# Side-chain edits in a minibinder against glutathione S-transferase U19

A tyrosine stands out in this site on glutathione S-transferase U19, offering both a ring to lie against and a hydroxyl to hydrogen-bond with. Around it, the target mixes hydrophobic side chains, basic residues and accessible backbone. An 89-residue minibinder engages this surface through helix 3, helix 5 and a short C-terminal tail. All structures, and all gains or losses in binding, are computed rather than measured.

Target sequence: MANEVILLDFWPSMFGMRTRIALREKGVEFEYREEDLRNKSPLLLQMNPIHKKIPVLIHNGKPVNESIIQVQYIDEVWSHKNPILPSDPYLRAQARFWADFIDKKLYDAQRKVWATKGEEQEAGKKDFIEILKTLESELGDKPYFSGDDFGYVDIALIGFYTWFPAYEKFANFSIESEVPKLIAWVKKCLQRESVAKSLPDPEKVTEFVSELRKKFVPE

Starting binder: MREEIREALRQYVPDEPELLESLVDAVMYVYENTEAKNDEEKRQELLEEAASLVRTLSIEELKEAAKAAKNPAQKHRNLLWAFDDSMRG

Predicted complex (target, then binder):
Amino acid sequence: MANEVILLDFWPSMFGMRTRIALREKGVEFEYREEDLRNKSPLLLQMNPIHKKIPVLIHNGKPVNESIIQVQYIDEVWSHKNPILPSDPYLRAQARFWADFIDKKLYDAQRKVWATKGEEQEAGKKDFIEILKTLESELGDKPYFSGDDFGYVDIALIGFYTWFPAYEKFANFSIESEVPKLIAWVKKCLQRESVAKSLPDPEKVTEFVSELRKKFVPE
Amino acid sequence: MREEIREALRQYVPDEPELLESLVDAVMYVYENTEAKNDEEKRQELLEEAASLVRTLSIEELKEAAKAAKNPAQKHRNLLWAFDDSMRG
Repeated sequence: MANEVILLDFWPSMFGMRTRIALREKGVEFEYREEDLRNKSPLLLQMNPIHKKIPVLIHNGKPVNESIIQVQYIDEVWSHKNPILPSDPYLRAQARFWADFIDKKLYDAQRKVWATKGEEQEAGKKDFIEILKTLESELGDKPYFSGDDFGYVDIALIGFYTWFPAYEKFANFSIESEVPKLIAWVKKCLQRESVAKSLPDPEKVTEFVSELRKKFVPE
Repeated sequence: MREEIREALRQYVPDEPELLESLVDAVMYVYENTEAKNDEEKRQELLEEAASLVRTLSIEELKEAAKAAKNPAQKHRNLLWAFDDSMRG
């Protein structure tokens, strides 16, 4: 049977980065297809008609939508290499809790850091820092969120790093000063080939976010 | 300018006159409060971006963005966030 894997993606999306990393952790070859979100492809609209969002994982012509679900799907399909989720039900539940926390809390907070100004930005910055400190506390002294091995929560979070320089630039603060252990964890994750190949250059992301910010905070 | 915006968006929201006017209000706000009112290239970019937003979002998404807003500025921001959510799968 052919094992065709296509990823419909958008290069600065921290959600798309999750799926890139998961596929690379499993050594799975895939065809990367960059979407223009201003002109979404017919394939994207066909394969994710409910949400019309990237990333979309297409495996042998069948779509899997939502990055957090895609990572689990990849872990199950290619189960013999670099397990992403633990087998223990409680540890699986905890991993899924923290990924859910990231999706529900971190994304909305970071959006206020780069897409707003004034008092709204300051409030978002405080929330963002608090959320990162909560995550840093969960990391503790572990090498990865998942323990001794890189796993599900690490994959859910690491792509946000590519936007950190933009957050620091627009809200005038140092993330490393606030969460030094988390930054050490970032540096550790970047030593992995799967991460290094999947994350764009943060400087390029900052250029992209600078242009995007102009739409949200016009002058 | 208002009629120009309406004509650019009309085909994407058929049979939704209230939504159309709500979207026109949002785009007019951006036009009046940015360099688009003073720069023809930026004016064209605004029209193209507005059309792209309305074309790529569902009627339901457009209504939700408009419904939650207290004013045209917030409507525009809600539309941008709904569009930006395209990368949040």

Each variant is made from and compared with the parent, the best design so far.

## Variant 1: Thr56→Ser/Ser86→Gln

Thr56→Ser/Ser86→Gln is predicted to stabilize the complex. In helix 3, Thr56 rests against target Lys40, whereas Ser56 hydrogen-bonds to it through the binder backbone. In helix 5, Gln86 keeps the serine's hydrogen bonds to target Lys40 and the Ile54 backbone, and also lies against Lys40. The longer polar side chain may fit the lysine better, though neither edit is tested alone. Both carry forward.

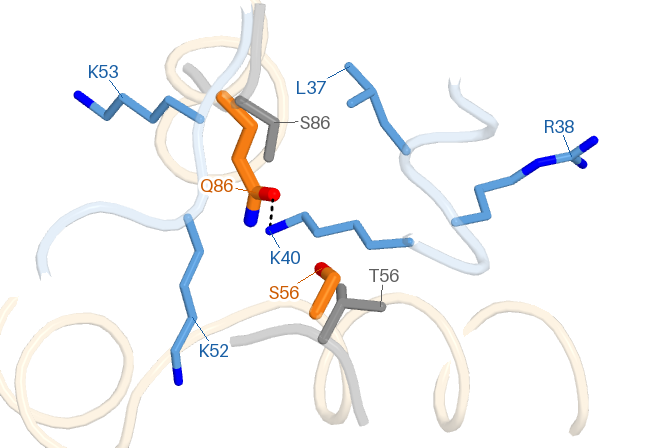
Ser86→Gln and Thr56→Ser near target Leu37, Arg38 and Lys40, with old side chains in gray, new ones in orange and target residues in blue. Only one of the repeated predictions is pictured each time, with dashes for its possible hydrogen bonds; the discussion ignores those that don't recur across predictions.

## Variant 2: Gly89→Asn

With Gly89→Asn, predicted affinity is far lower. The binder's terminal glycine makes backbone hydrogen bonds with target Ile54 and Ser67. The asparagine variant cannot be placed reliably, so its contacts are unknown. A side chain may be hard to accommodate where the backbones meet so closely. The parent keeps Gly89.

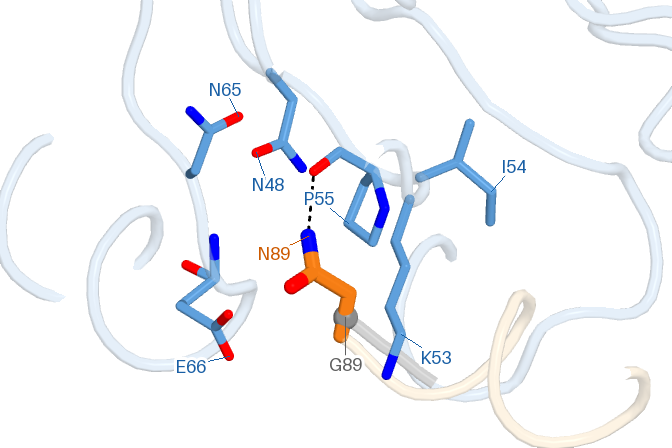
Gly89→Asn among target Lys53, Ile54, Pro55 and Glu66.

## Variant 3: Arg55→Leu/Asp84→Glu

Arg55→Leu/Asp84→Glu scores about level with the parent. In helix 3, Arg55 hydrogen-bonds to the backbone of target Arg38, while Leu55 finds no lasting partner. In helix 5, Glu84 repeats the aspartate's hydrogen bond to target Tyr107, salt bridge with Arg111 and contact with Trp114. Similar chemistry at 84 and a dispensable bond at 55 would explain the tie. Neither edit is kept.

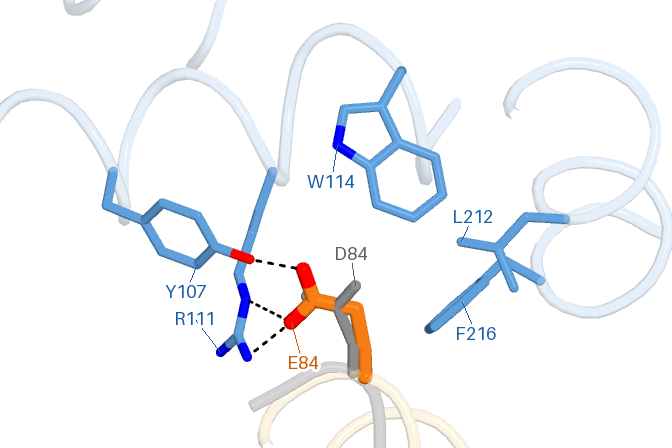
Asp84→Glu beside target Tyr107, Arg111 and Trp114.

## Variant 4: Asp84→Ile

Asp84→Ile makes the modelled interaction much stronger. The aspartate's contacts with target Tyr107, Arg111 and Trp114 give way to hydrophobic packing against Leu212 and Phe216. Nearby, binder Trp81 picks up target Trp114, and binder Arg77 meets target Phe216. Covering this nonpolar patch is probably worth more than the salt bridge, since a partly buried carboxylate pays a price for shedding water. This variant becomes the parent.

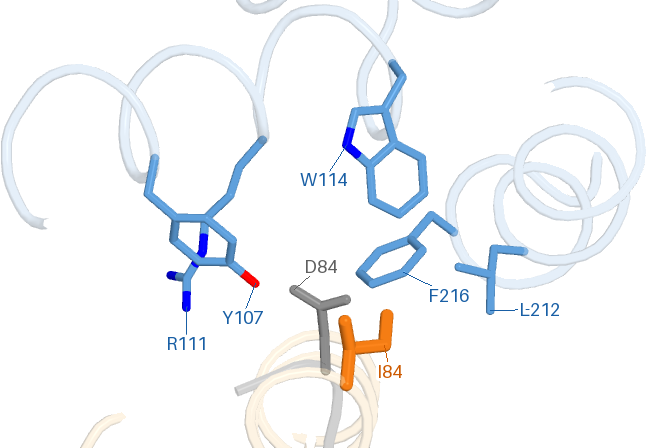
Asp84→Ile with target Tyr107, Arg111, Trp114, Leu212 and Phe216.

## Variant 5: Arg55→Lys

Predicted affinity is essentially unchanged by Arg55→Lys. The hydrogen bond to the backbone of target Arg38 disappears, and the lysine only grazes target Asn39. As with leucine in variant 3, the result suggests that this bond contributes little. The parent stands.

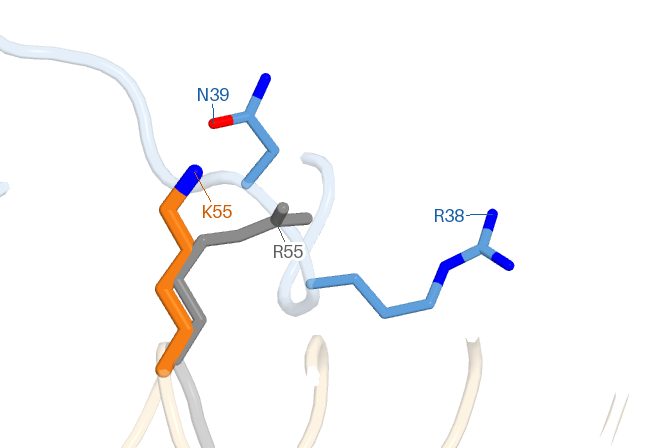
Arg55→Lys next to target Arg38 and Asn39.

## Variant 6: Leu80→Trp/Phe83→Asp

The helix 5 pair Leu80→Trp/Phe83→Asp is expected to hurt badly. Trp80 meets the same target residues as the leucine, Lys215 and Phe216. Asp83 replaces the phenylalanine's packing against target Leu37 and Arg38 with a salt bridge to Arg38, while binder Gln86 and Met87 each lose some contact. Extra bulk at 80 or a charge beside the target leucine could be responsible. Both edits are dropped.

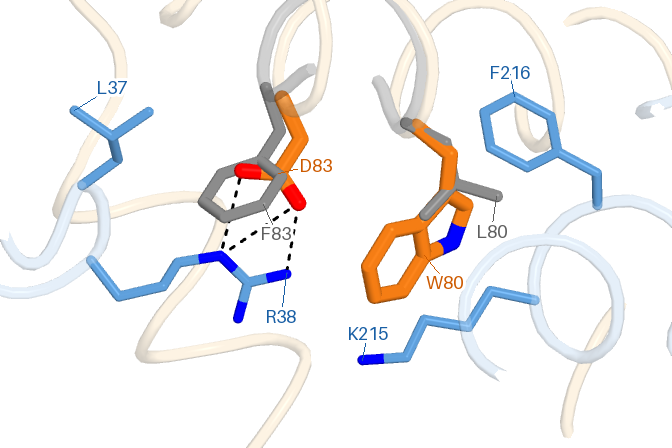
Leu80→Trp/Phe83→Asp with target Leu37, Arg38, Lys215 and Phe216.

## Variant 7: Arg88→Tyr/Gly89→Thr

Arg88→Tyr/Gly89→Thr, in the tail, scores far below the parent. Arg88 lies against target Phe15 and Tyr107, hydrogen-bonds to the Asp103 backbone and pairs with Asp108. Tyr88 extends the packing to target Met14 and Trp163 but forfeits those polar links. Thr89 still bonds to target Ile54 and Ser67, although the Ile54 link is no longer between backbones. Either the lost charge or the added terminal side chain may outweigh the new packing, and neither edit is retained.

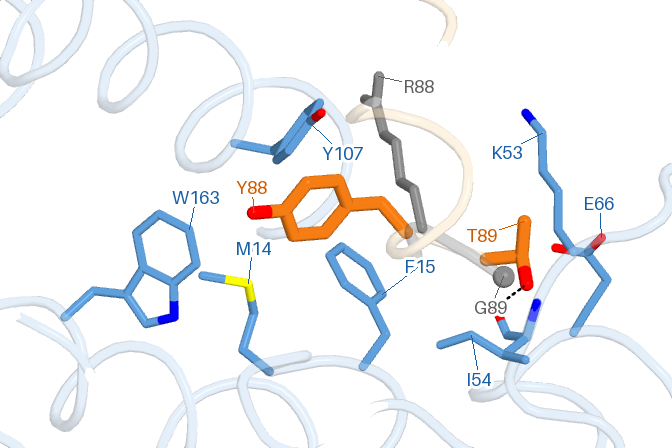
Arg88→Tyr/Gly89→Thr near target Phe15, Lys53, Ile54, Tyr107 and Trp163.

## Variant 8: Arg77→Ala/Gln86→Ser

The modelled interaction gets weaker with Arg77→Ala/Gln86→Ser. In helix 5, Arg77 forms a salt bridge with target Glu120 and leans on Phe216; alanine merely brushes that ring. Ser86 keeps the bonds to target Lys40 and Ile54 but lacks the glutamine's packing against Lys40 and its bond to the Leu37 backbone. This agrees with variant 1, though either shortened side chain could account for the loss. The parent is unchanged.

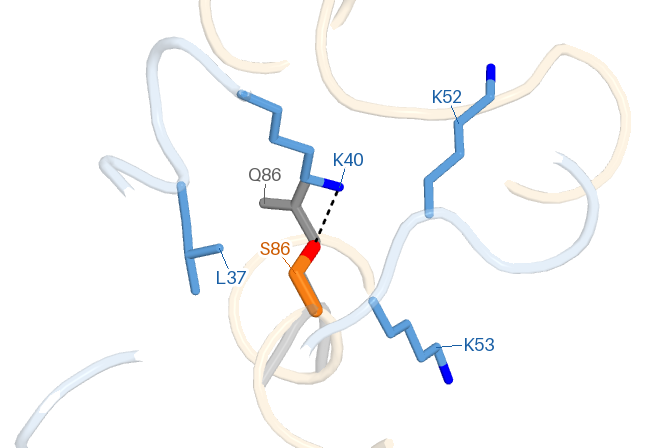
Gln86→Ser beside target Leu37, Lys40, Lys52 and Lys53.

## Variant 9: Glu49→Tyr

Glu49→Tyr is expected neither to help nor to hurt. This helix 3 position exchanges a salt bridge with target Lys215 for packing against the same residue. Lysine offers both a charged tip and a hydrocarbon stem, and the two kinds of contact seem similarly useful here. Glu49 stays.

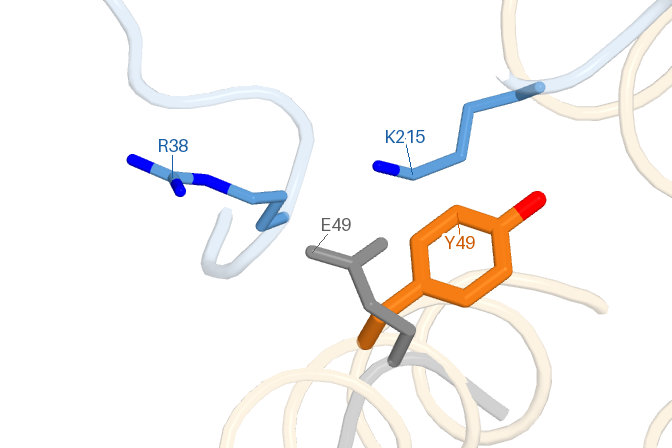
Glu49→Tyr with target Arg38 and Lys215.

## Variant 10: Arg55→Trp/Gly89→His

Arg55→Trp/Gly89→His is predicted to destabilize the complex severely. Trp55 trades the arginine's hydrogen bond for contact along target Arg38, Asn39 and Lys40. His89 reaches target His51, Lys53 and Glu66 and still holds Ser67, but loses the glycine's backbone bond to Ile54. Binder Gln86 also loses its contacts with target Leu37. Because position 55 tolerates other replacements, the histidine is the likelier cause. Neither edit carries forward.

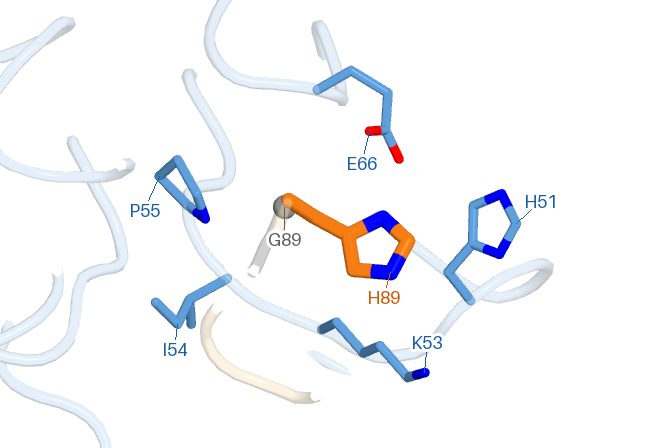
Gly89→His among target His51, Lys53, Ile54 and Glu66.

## Variant 11: Gln86→Phe

Predicted affinity is lower for Gln86→Phe. The ring touches a broad patch of the target, including Phe10, Glu35, Asp36 and Leu44, and the backbone bond to Ile54 survives. It cannot replace the glutamine's hydrogen bonds to target Lys40 and the Leu37 backbone, however, and binder Met87 loses contact with target Ile54. Polar fit appears to matter more here than bulk. Gln86 remains.

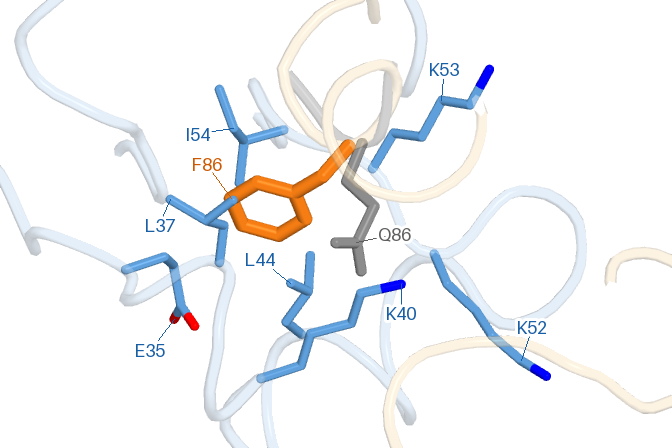
Gln86→Phe near target Glu35, Leu37, Lys40, Leu44 and Ile54.

## Variant 12: Gly89→Arg

Gly89→Arg leaves the modelled interaction much weaker. Arginine gains a salt bridge with target Glu66 and a hydrogen bond to His51, but sits near the like charge of Lys53 and gives up the backbone bond to Ile54. Repulsion cannot explain why neutral asparagine also fares poorly. A more general inference is that the tail needs glycine's small size or backbone freedom. The edit is discarded.

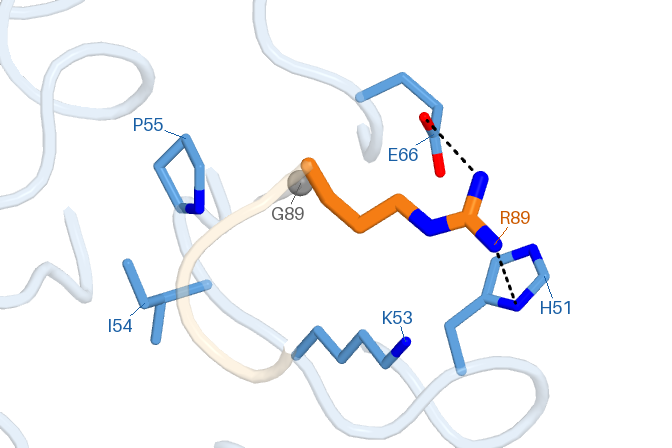
Gly89→Arg with target His51, Lys53, Ile54 and Glu66.

## Variant 13: Trp81→Phe

Trp81→Phe scores about the same as the parent. From helix 5, the tryptophan covers target Arg111, Trp114, Ala115 and Phe216; phenylalanine retains only Arg111 and Ala115. Elsewhere, binder Tyr29 and Asn33 gain contact with target Pro218. The smaller ring may suffice, or those gains may offset the losses. The parent retains Trp81.

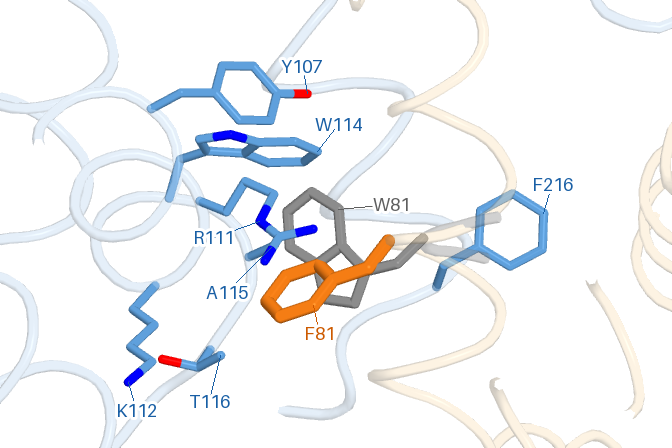
Trp81→Phe beside target Arg111, Trp114, Ala115 and Phe216.

## Variant 14: Met87→Leu/Arg88→Ile

Predicted affinity falls sharply with Met87→Leu/Arg88→Ile. At the end of helix 5, Leu87 keeps the methionine's contacts with target Phe10 and Ser13 but misses Ile54 and Trp163. Ile88 still meets target Phe15 and Tyr107, without the arginine's links to Asp103 and Asp108. Binder Gly89 also loses part of its backbone bonding. These shorter, branched side chains probably seat the tail poorly, although their separate effects are unknown. Both are set aside.

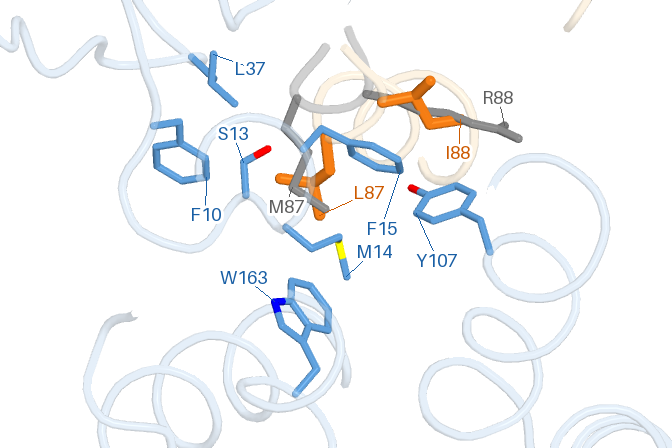
Met87→Leu/Arg88→Ile among target Phe10, Ser13, Phe15, Tyr107 and Trp163.

## Variant 15: Gln86→Ile/Met87→Tyr

Gln86→Ile/Met87→Tyr is predicted to destabilize the complex greatly. No dependable binding arrangement emerges, so new contacts cannot explain the result. Isoleucine lacks the amide with which Gln86 bonds to target Lys40, and a rigid tyrosine may not fit where Met87 lies among target Phe10, Ile54 and Trp163. The parent stays as it is.

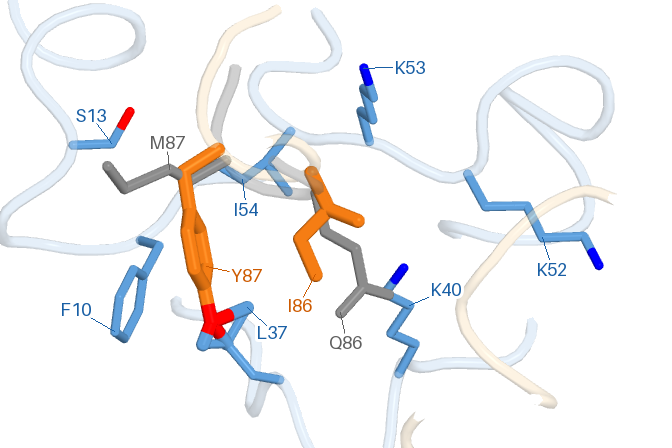
Gln86→Ile/Met87→Tyr near target Phe10, Ser13, Leu37, Lys40 and Ile54.

## Variant 16: Glu40→Pro/Phe83→Asn

Glu40→Pro/Phe83→Asn scores above the parent. Binder position 40, in helix 3, has no persistent target contact before or after. Where Phe83 simply rests against target Leu37 and Arg38, Asn83 hydrogen-bonds to the Leu37 backbone and to Arg38 while still lying against the arginine. Binder Ser52 and Leu53 also engage target Arg38. Unlike the aspartate in variant 6, a neutral amide can both donate and accept hydrogen bonds, which may suit this loop, though an indirect effect of the proline is also possible. Both edits are kept.

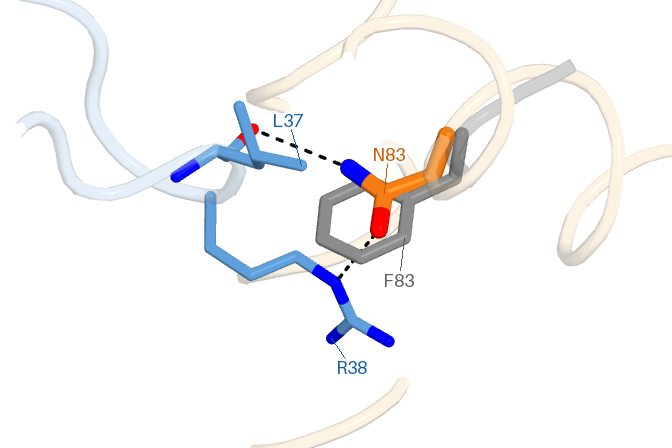
Phe83→Asn beside target Leu37 and Arg38.

## Combined edits: Glu40→Pro/Thr56→Ser/Phe83→Asn/Asp84→Ile/Ser86→Gln

Variant 16 is the best design overall, with a confidently modelled interface and far higher predicted affinity than the start.

Final binder: MREEIREALRQYVPDEPELLESLVDAVMYVYENTEAKNDPEKRQELLEEAASLVRSLSIEELKEAAKAAKNPAQKHRNLLWANIDQMRG

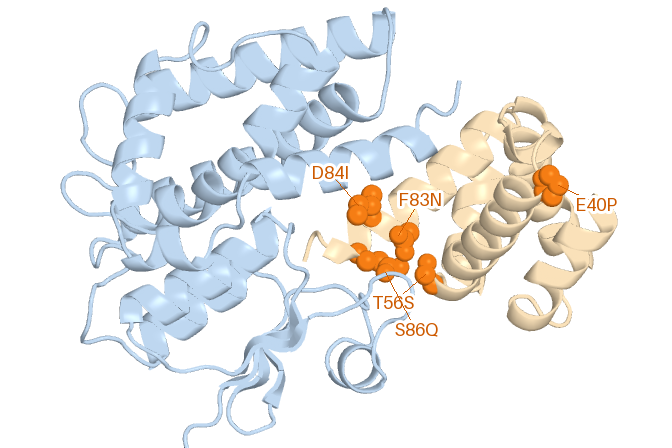
The whole final complex, with the target in pale blue, the binder in pale orange and side chains that differ from the start as orange spheres.

## What this target wants from a binder

The predictions favor an interface carried by helix 5 and the tail. The clearest gain comes from a hydrophobic isoleucine at binder position 84, facing target Leu212, in place of an acid. Beside it, binder Leu80 covers target Lys215 and Phe216, and either tryptophan or phenylalanine serves at 81. Toward the target's Leu37–Lys40 loop, the favored designs have neutral amides, Asn83 and Gln86, although each arrives with a second edit.

At the binder's tip, the predictions favor flexible Met87 in the hydrophobic pocket, Arg88 reaching target Asp108, and Gly89 pairing its backbone with target Ile54 and Ser67. Binder positions 49 and 55 appear more permissive.

They disfavor a side chain at 89 and phenylalanine at 86. Paired edits also argue against replacing Met87 or Arg88, and against combining a bulky residue at 80 with an acid at 83. Across these models, added packing near the tail does not make up for losing its hydrogen bonds and charge pairing.